Student: The target is an ABC transporter ATP-binding protein from Streptococcus pneumoniae: MATFIGRTNIIPANLEKRSDGAYIVFSDGYALRMPALDQVEEQAIHVSIRPEEFIKDESGDIEGTISDSVYLGLNTEYFIETGFASKIQVSEESTFEEELQKGNRIRLRINTQKLNIFSADGSQNLIKGVNHGM

The starting antibody Fv has heavy (HC) and light (LC) chains, each numbered sequentially: VH: QVQLVQSGAEVKKPGASVKVSCKASGYFDTDYIIGWFRQAPGQGLEWIGDIYPDDGDTNYNEIFKGKATMTADTSTNTAYMELSSLRSEDTAVYYCSRYNIVLPEDYWGQGTLVTVSS VL: DIQMTQRPDSLSASVGDRVTMSCKSSQSILNSNIQKNFLTWYQQKPGQPPKLLIYWASTRASGVPDRFSGSGSGTDFTFTISSLQPEDIATYYCQNFGYKSSTFGQGTKVEIK

In silico complex, binder last:
Amino acid sequence: MATFIGRTNIIPANLEKRSDGAYIVFSDGYALRMPALDQVEEQAIHVSIRPEEFIKDESGDIEGTISDSVYLGLNTEYFIETGFASKIQVSEESTFEEELQKGNRIRLRINTQKLNIFSADGSQNLIKGVNHGM
Amino acid sequence: QVQLVQSGAEVKKPGASVKVSCKASGYFDTDYIIGWFRQAPGQGLEWIGDIYPDDGDTNYNEIFKGKATMTADTSTNTAYMELSSLRSEDTAVYYCSRYNIVLPEDYWGQGTLVTVSS
Amino acid sequence: DIQMTQRPDSLSASVGDRVTMSCKSSQSILNSNIQKNFLTWYQQKPGQPPKLLIYWASTRASGVPDRFSGSGSGTDFTFTISSLQPEDIATYYCQNFGYKSSTFGQGTKVEIK
């Protein structure tokens, strides 16, 4: 079967309230401060992160290992194992620079300005404060 | 309550183009996707593609690449799908739908009949 | 692309009957991060757009009657109407959702005997 390219990464997490406000907390303990969620109650959530919103960054907090790649011309799609997810998809513009190989390590950060956070059943987008489902 | 209203029926000759509009009432600053679908008479649903209106990012069904062009105008809360080089097999009802990144389509336009005949 | 195959193409049943139909994908549509299958069931009546019934293979959408249910995982999925009602005459479609290539099954038409 062909490798399947997804529209987005959907990753389970928890919204936790700490002394300085709301955090998204992933299964391995990696946590992101999310001021937009300060008014939202603690709950299980789904974090939606588009492949291009994972950014290659040598100083990033996310460590991963490349498990596969698919060349699509202008972009290369990498599949990466991290501490909080067995498979994330990361899209990077294809360049003349060295192509990353299976087994290579990579460091990433998340563009937190482009996340969507959904209730566990997917019915509510929690970042905007508006229920867009039925 | 979200409502999607599409432009009216069109009759076109082979080789022409058609541009279908989809206007959202109650549209908000959210990261929603507008999807486009068609249904030929007596046939099933076929996905054409979708667009993120806030940044214009598109995703096309491979068989419609080069034939369909999707755009969006957030100032009017309207999405557009243009189909070029029309053939008789493009005769169908065309639907727009709005869905979020996690959930499938729950808001559909009323459909736009496009008839392609010589 | 992921192909979605529905069976049967059509069926006839009496009011009150249990109705079952299948949907098979050409490859797994299980999202391993959230352990959900991105499989959706729609109802479509003549002259109307589709109506969402089930998402994530088994989760009933808001306002959908309890008689509608879905099950299955990976590549094999089932949609069931536990007690067919006259208003359930429609064509039912499965769809893979949440993947870059979204595809529908060809549909199962349900009629009353």
């Amino acid at each position: 079967m062909a490798t399947f390219i997804g529209r987005t990464n959907i990753i389970p997490a928890n919204l936790e309230k700490r002394s300085d406000g709301a955090y998204i907390v992933f299964s391995d303990g990696y946590a992101l401060r999310m001021p937009a969620l300060d008014q939202v109650e603690e709950q299980a959530i789904h974090v939606s992160i588009r492949p291009e919103e994972f950014i290659k960054d040598e100083s990033g907090d996310i460590e991963g290992t490349i498990s596969d790649s698919v060349y699509l011309g202008l972009n290369t799609e990498y599949f990466i194992e991290t501490g909080f997810a067995s498979k994330i998809q990361v899209s990077e513009e294809s360049t003349f620079e060295e192509e990353l190989q299976k087994g290579n390590r990579i460091r990433l950060r998340i563009n937190t300005q482009k996340l969507n956070i959904f209730s566990a059943d997917g019915s509510q987008n929690l970042i905007k404060g508006v229920n867009h489902g039925m | 309550q979200v409502q999607l209203v599409q432009s009216g029926a069109e009759v076109k000759k082979p080789g022409a183009s058609v541009k279908v509009s989809c206007k959202a009432s109650g549209y908000f600053d959210t990261d929603y996707i507008i999807g486009w679908f068609r249904q030929a008479p007596g046939q099933g649903l076929e996905w054409i593609g979708d667009i993120y209106p806030d940044d214009g990012d598109t995703n096309y069904n491979e068989i419609f690449k080069g034939k369909a062009t999707m755009t969006a105008d957030t100032s009017t809360n309207t999405a557009y799908m243009e189909l070029s080089s029309l053939r008789s097999e493009d005769t169908a009802v065309y639907y727009c739908s709005r869905y979020n990144i996690v959930l499938p389509e729950d808001y559909w336009g009323q459909g736009t009949l496009v008839t392609v005949s010589s | 692309d992921i192909q979605m195959t529905q069976r049967p193409d059509s069926l006839s049943a009496s009011v009150g009957d249990r109705v079952t139909m299948s949907c098979k994908s050409s490859q797994s549509i299980l999202n391993s991060n959230i352990q959900k299958n991105f499989l959706t069931w729609y109802q479509q009546k003549p002259g109307q757009p589709p109506k969402l019934l089930i998402y994530w293979a088994s989760t009933r959408a808001s306002g959908v009657p309890d008689r509608f249910s879905g099950s299955g995982s990976g590549t094999d999925f089932t949609f069931t109407i536990s007690s067919l009602q006259p208003e359930d005459i429609a064509t039912y479609y499965c769809q893979n959702f949440g993947y870059k290539s979204s595809t529908f099954g060809q549909g199962t038409k349900v009629e009353i005997k």

Tutor: All structures and binding outcomes here are computed predictions, not measurements.

Student: Which binds more tightly, the starting design or the variant HC L103M + LC Q27K + LC F38S?

Tutor: The starting design is predicted to. Its HC Leu103 rests against target Gly122, LC Phe38 meets target Ile10, and LC Gln27 grazes target Ala2 and Phe4. The variant cannot be placed reliably on the target, so its contacts offer no explanation.

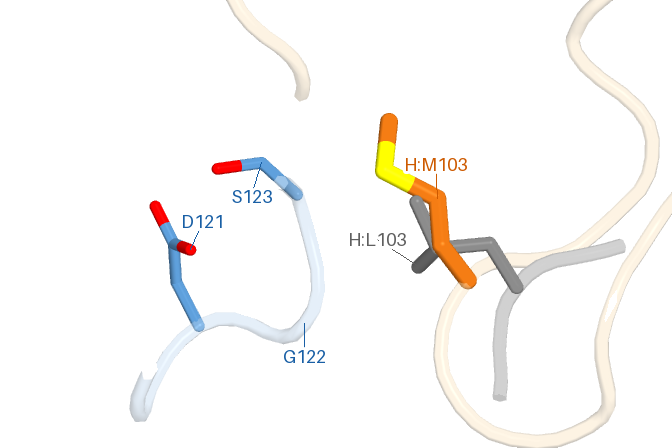
HC L103M near target Asp121, Gly122 and Ser123, with the old side chain gray, the new one orange and target residues blue. Only one of the repeated predictions is pictured each time, with dashes for its possible hydrogen bonds; the text follows the consensus of the predictions, so the two can differ.

Student: What is the outcome of HC L103M alone?

Tutor: A predicted improvement, and we keep it. In CDR-H3, the longer, flexible methionine reaches target Ser123 as well as Gly122. HC Asn100 gains a hydrogen bond to the Gly122 backbone, though HC Asp55 loses its salt bridge with target Lys114. The earlier setback probably came from one or both LC changes.

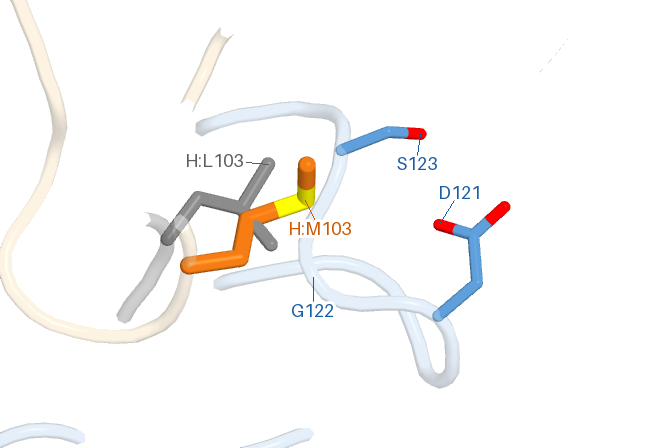
HC L103M beside target Asp121, Gly122 and Ser123.

Student: Following LC S102Y, how does the binder compare with the best design so far?

Tutor: It is expected to bind better, so the change stays. This CDR-L3 serine had no consistent contact. Tyrosine lies against target Arg7 and hydrogen-bonds to it, suggesting that its reach and polar tip suit the arginine.

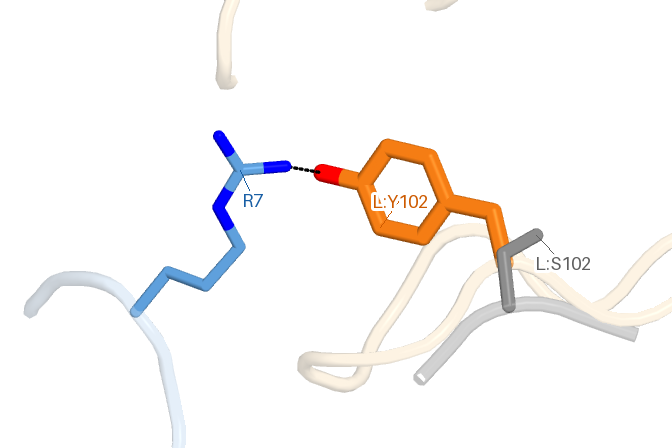
LC S102Y with target Arg7.

Student: Does HC I101E + LC Y99F + LC S101G help or hurt?

Tutor: It helps in the prediction, and all three carry forward. HC Glu101 retains isoleucine's contacts with target Arg7, Thr8 and Phe118, adding hydrogen bonds to Ser48 and Asn116 and a salt bridge with Arg50. LC residue 99 touches target Phe4 either way, and LC residue 101 has no stable contact before or after. Glutamate is the likeliest contributor, but this variant doesn't isolate it.

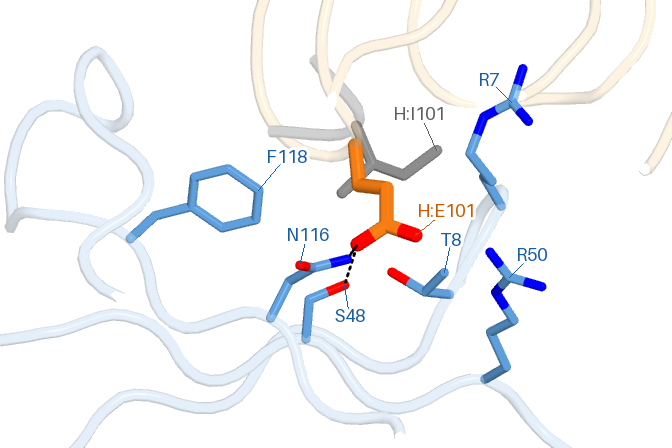
HC I101E among target Arg7, Thr8, Ser48, Arg50, Asn116 and Phe118.

Student: Evaluate HC E101G + HC M103L + LC F99Y: better, worse or equivalent?

Tutor: A worse binder, as modelled. Glycine gives up glutamate's hydrogen bonds and salt bridge, only brushing target Thr8 and Ile10. Leucine keeps target Gly122 but loses Ser123, while LC Tyr99 still meets target Phe4. The HC losses plausibly explain the drop, though their shares are unclear.

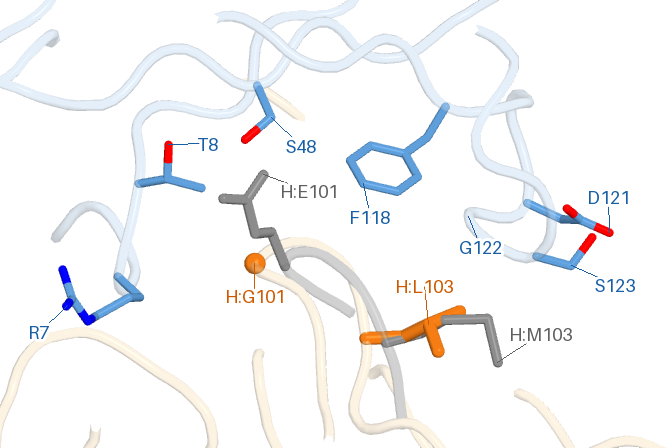
HC E101G + HC M103L near target Arg7, Thr8, Ser48, Phe118 and Asp121 to Ser123.

Student: Which binds more tightly, LC F99I or the best design so far?

Tutor: Neither; their predictions look equivalent, so phenylalanine stays. Isoleucine loses the ring's contact with target Phe4 and merely skims Gly6, while LC Asn33 gains a hydrogen bond to target Ser86. The aromatic pairing seems dispensable.

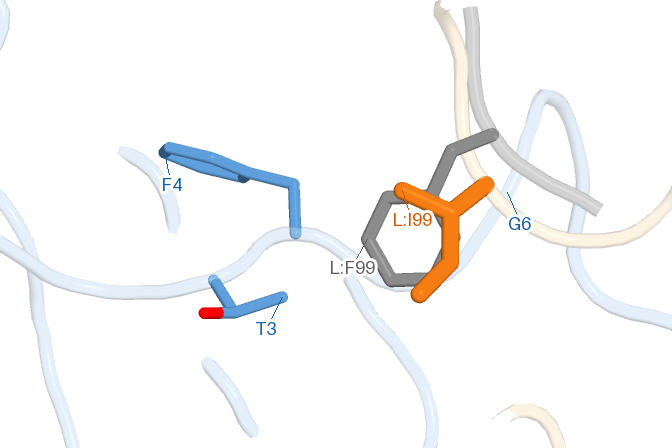
LC F99I near target Thr3, Phe4 and Gly6.

Student: What comes of HC D54T + HC N59G?

Tutor: A computed improvement, and both CDR-H2 changes are kept. Aspartate had no lasting contact, whereas the uncharged threonine sits against target His132. Glycine gives up only a faint touch on target Arg7. Elsewhere, HC Asp31 gains a salt bridge with target Arg50 and a backbone hydrogen bond to Asn125. The loops may settle more favorably, but neither change can take sole credit.

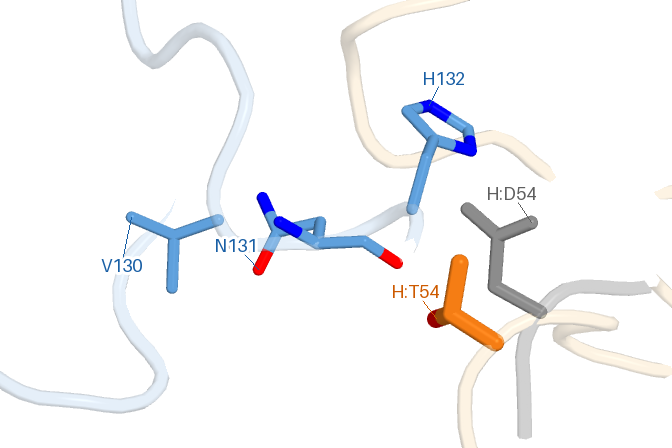
HC D54T near target Val130, Asn131 and His132.

Student: After LC F99Y alone, how does binding compare?

Tutor: It is predicted to be comparable, and we keep phenylalanine. Both rings lie along target Phe4, Ile5 and Gly6. Tyrosine adds a hydrogen bond to the Ile5 backbone, which may only repay the cost of displacing water.

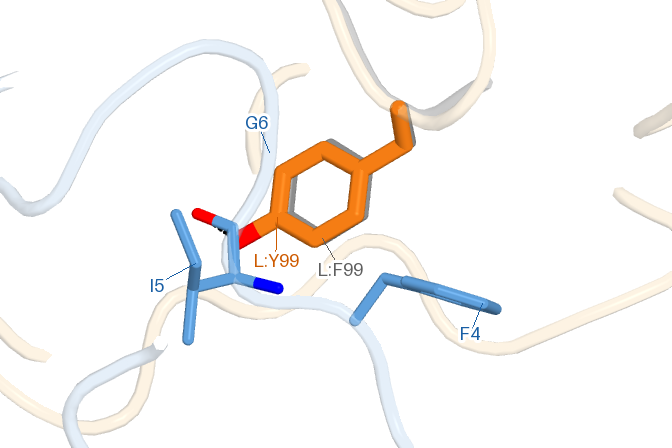
LC F99Y beside target Phe4, Ile5 and Gly6.

Student: Does HC F28L help or hurt?

Tutor: Neither, by prediction, so it isn't adopted. This CDR-H1 phenylalanine only grazes target His132 and Met134, and leucine grazes just His132. There was probably little to lose.

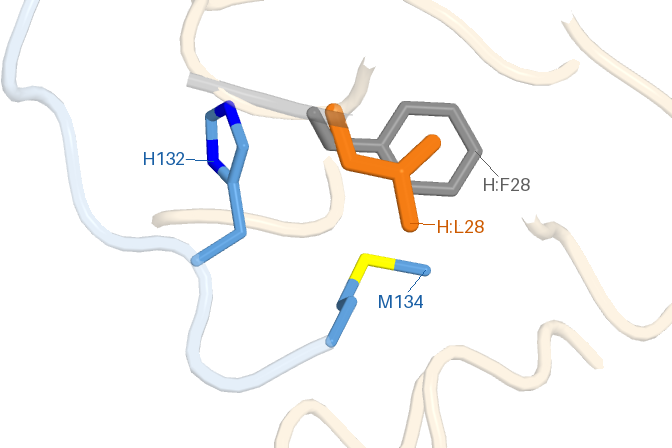
HC F28L near target His132 and Met134.

Student: Is HC E101I better, worse or equivalent?

Tutor: Worse in predicted binding, so glutamate remains. Isoleucine still touches target Thr8 and Phe118, and meets Arg7, but cannot hydrogen-bond to Ser48 and Asn116 or pair with Arg50. HC Asp29 and Thr30 also lose contacts around target Asn125 to Gly129. This variant isolates the position, suggesting that the pocket rewards a carboxylate over hydrophobic bulk alone.

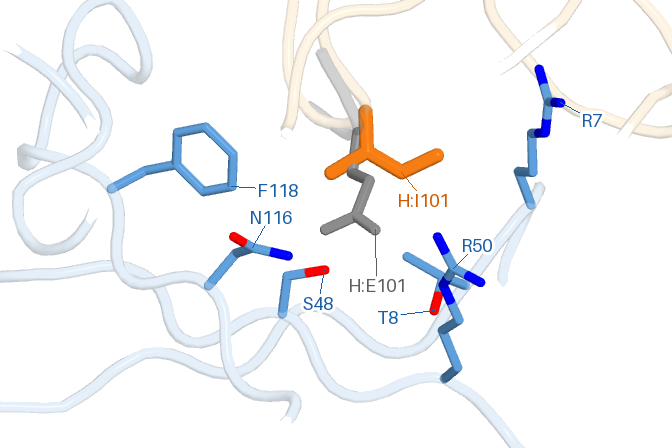
HC E101I among target Arg7, Thr8, Ser48, Arg50, Asn116 and Phe118.

Student: Which binds more tightly, LC L30M or the best design so far?

Tutor: They look equivalent in the models, and leucine stays. It makes only glancing contact with target Phe4 from CDR-L1, and methionine finds no regular partner, so the position seems peripheral.

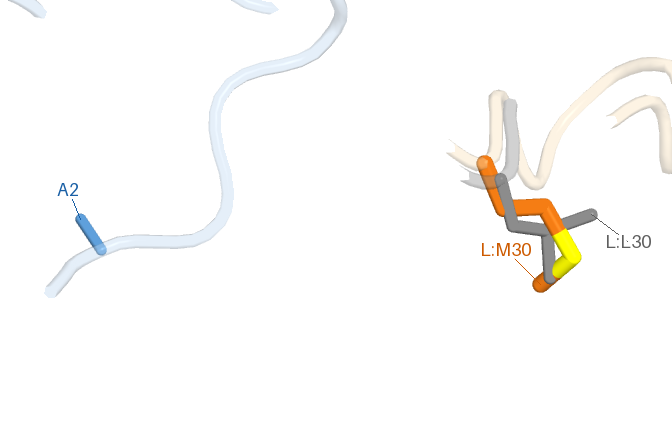
LC L30M near target Ala2.

Student: What is the outcome of HC T30D + LC F99Y?

Tutor: No meaningful predicted shift, and neither is kept. Aspartate retains threonine's contact with target Asn125 but loses the one with Lys128 and the backbone hydrogen bond to His132. It forms no salt bridge with that lysine. LC Tyr99 covers the same target residues as phenylalanine. The contacts don't show why the losses cost so little.

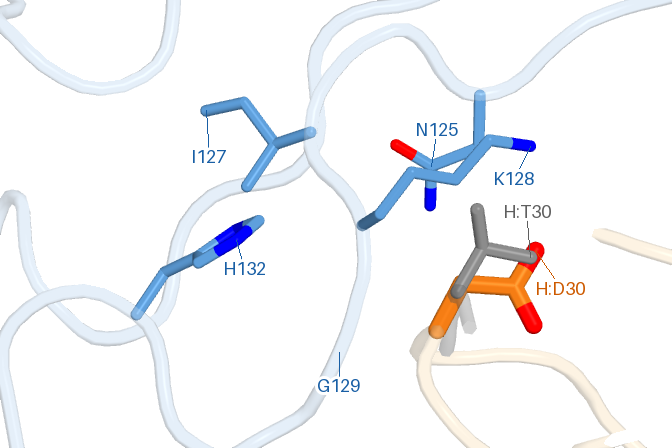
HC T30D near target Asn125, Lys128, Gly129 and His132.

Student: Following HC Y52D + HC G59N + LC N31D, how does the binder fare?

Tutor: It is expected to bind worse than the best design so far. HC Tyr52 lay against target Arg7 and Arg50 and hydrogen-bonded to Arg7; the short aspartate holds neither. HC residue 59 makes no firm contact either way. LC Asp31 trades a hydrogen bond to the target's Ile5 backbone for a salt bridge with Arg7, and HC Asp29 and Thr30 lose contacts. Removing the tyrosine is a plausible cause, though it isn't isolated.

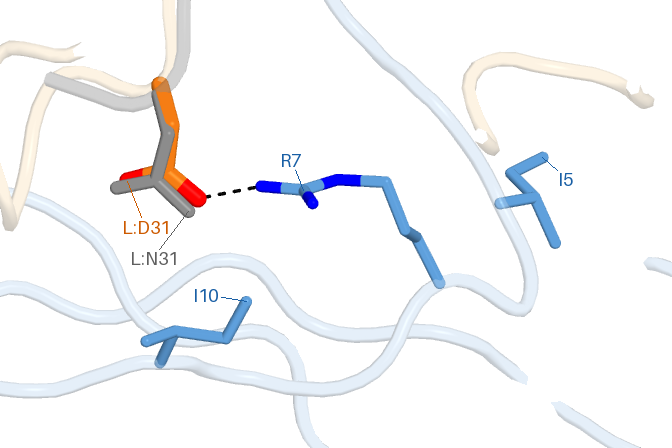
LC N31D near target Ile5, Arg7 and Ile10.

Student: Does LC F38M help or hurt?

Tutor: Neither, as computed, so phenylalanine stays. Its ring rests on target Ile10, which methionine touches only lightly. A ring appears optional, although that doesn't tell us whether the small, polar serine tried earlier would be tolerated alone.

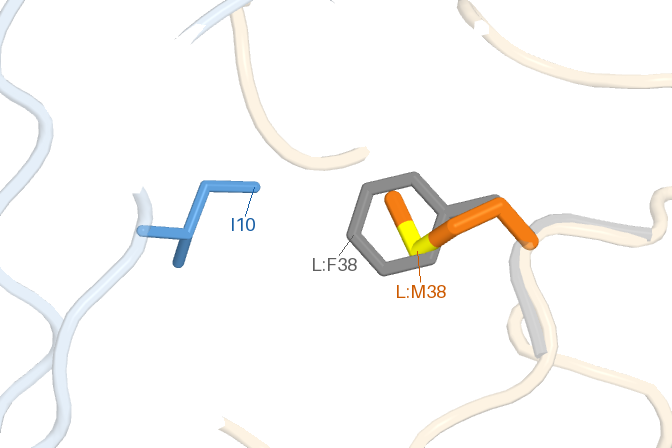
LC F38M beside target Ile10.

Student: Evaluate HC T54Y: better, worse or equivalent?

Tutor: Equivalent in the prediction, so threonine remains. Tyrosine keeps the contact with target His132 and extends to Val130, but the extra surface brings no evident benefit.

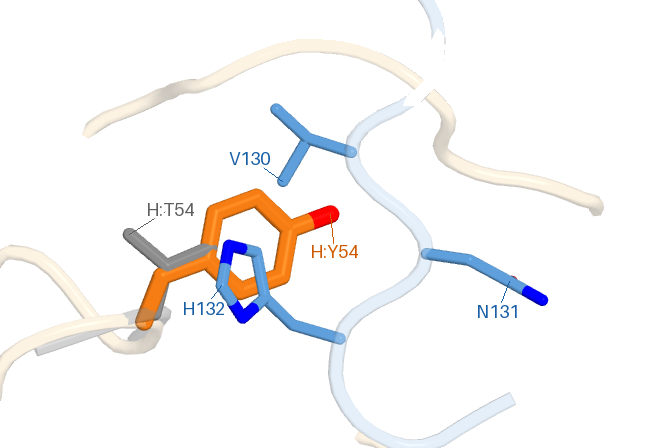
HC T54Y near target Val130, Asn131 and His132.

Student: Which design is best overall?

Tutor: The one with HC D54T + N59G + I101E + L103M and LC Y99F + S101G + S102Y. It is predicted to bind far better than the starting design, with a confidently modelled interface: VH: QVQLVQSGAEVKKPGASVKVSCKASGYFDTDYIIGWFRQAPGQGLEWIGDIYPTDGDTGYNEIFKGKATMTADTSTNTAYMELSSLRSEDTAVYYCSRYNEVMPEDYWGQGTLVTVSS VL: DIQMTQRPDSLSASVGDRVTMSCKSSQSILNSNIQKNFLTWYQQKPGQPPKLLIYWASTRASGVPDRFSGSGSGTDFTFTISSLQPEDIATYYCQNFGFKGYTFGQGTKVEIK

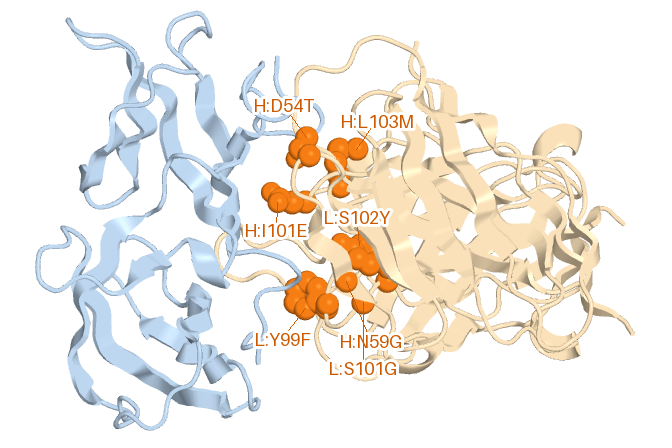
The final complex, with the target pale blue, the binder pale orange and side chains that differ from the start as orange spheres.

Student: What does this target want from a binder?

Tutor: The predictions favor acidic and tyrosine side chains around target Arg7 and Arg50. The clearest preference is for glutamate at HC 101, reaching target Arg50, Ser48 and Asn116. HC Asp31, Asp55 and Asp57 also pair with Arg50, while HC Asp50, HC Tyr52 and LC Tyr102 engage Arg7.

Nearby, they favor methionine at HC 103 against target Gly122 and Ser123. HC Val102 and LC Ile34 provide hydrophobic cover for target Ile10, though neither was varied. HC 54 accepts threonine or tyrosine against target His132, and LC 99 accepts phenylalanine, tyrosine or isoleucine. Hydrophobic swaps at HC 28, LC 30 and LC 38 matter little.

The predictions argue against removing the carboxylate at HC 101 and, less certainly, against shortening HC Tyr52 to aspartate or combining LC Q27K with F38S. Negative charge appears useful where it can reach its partners without sacrificing existing contacts.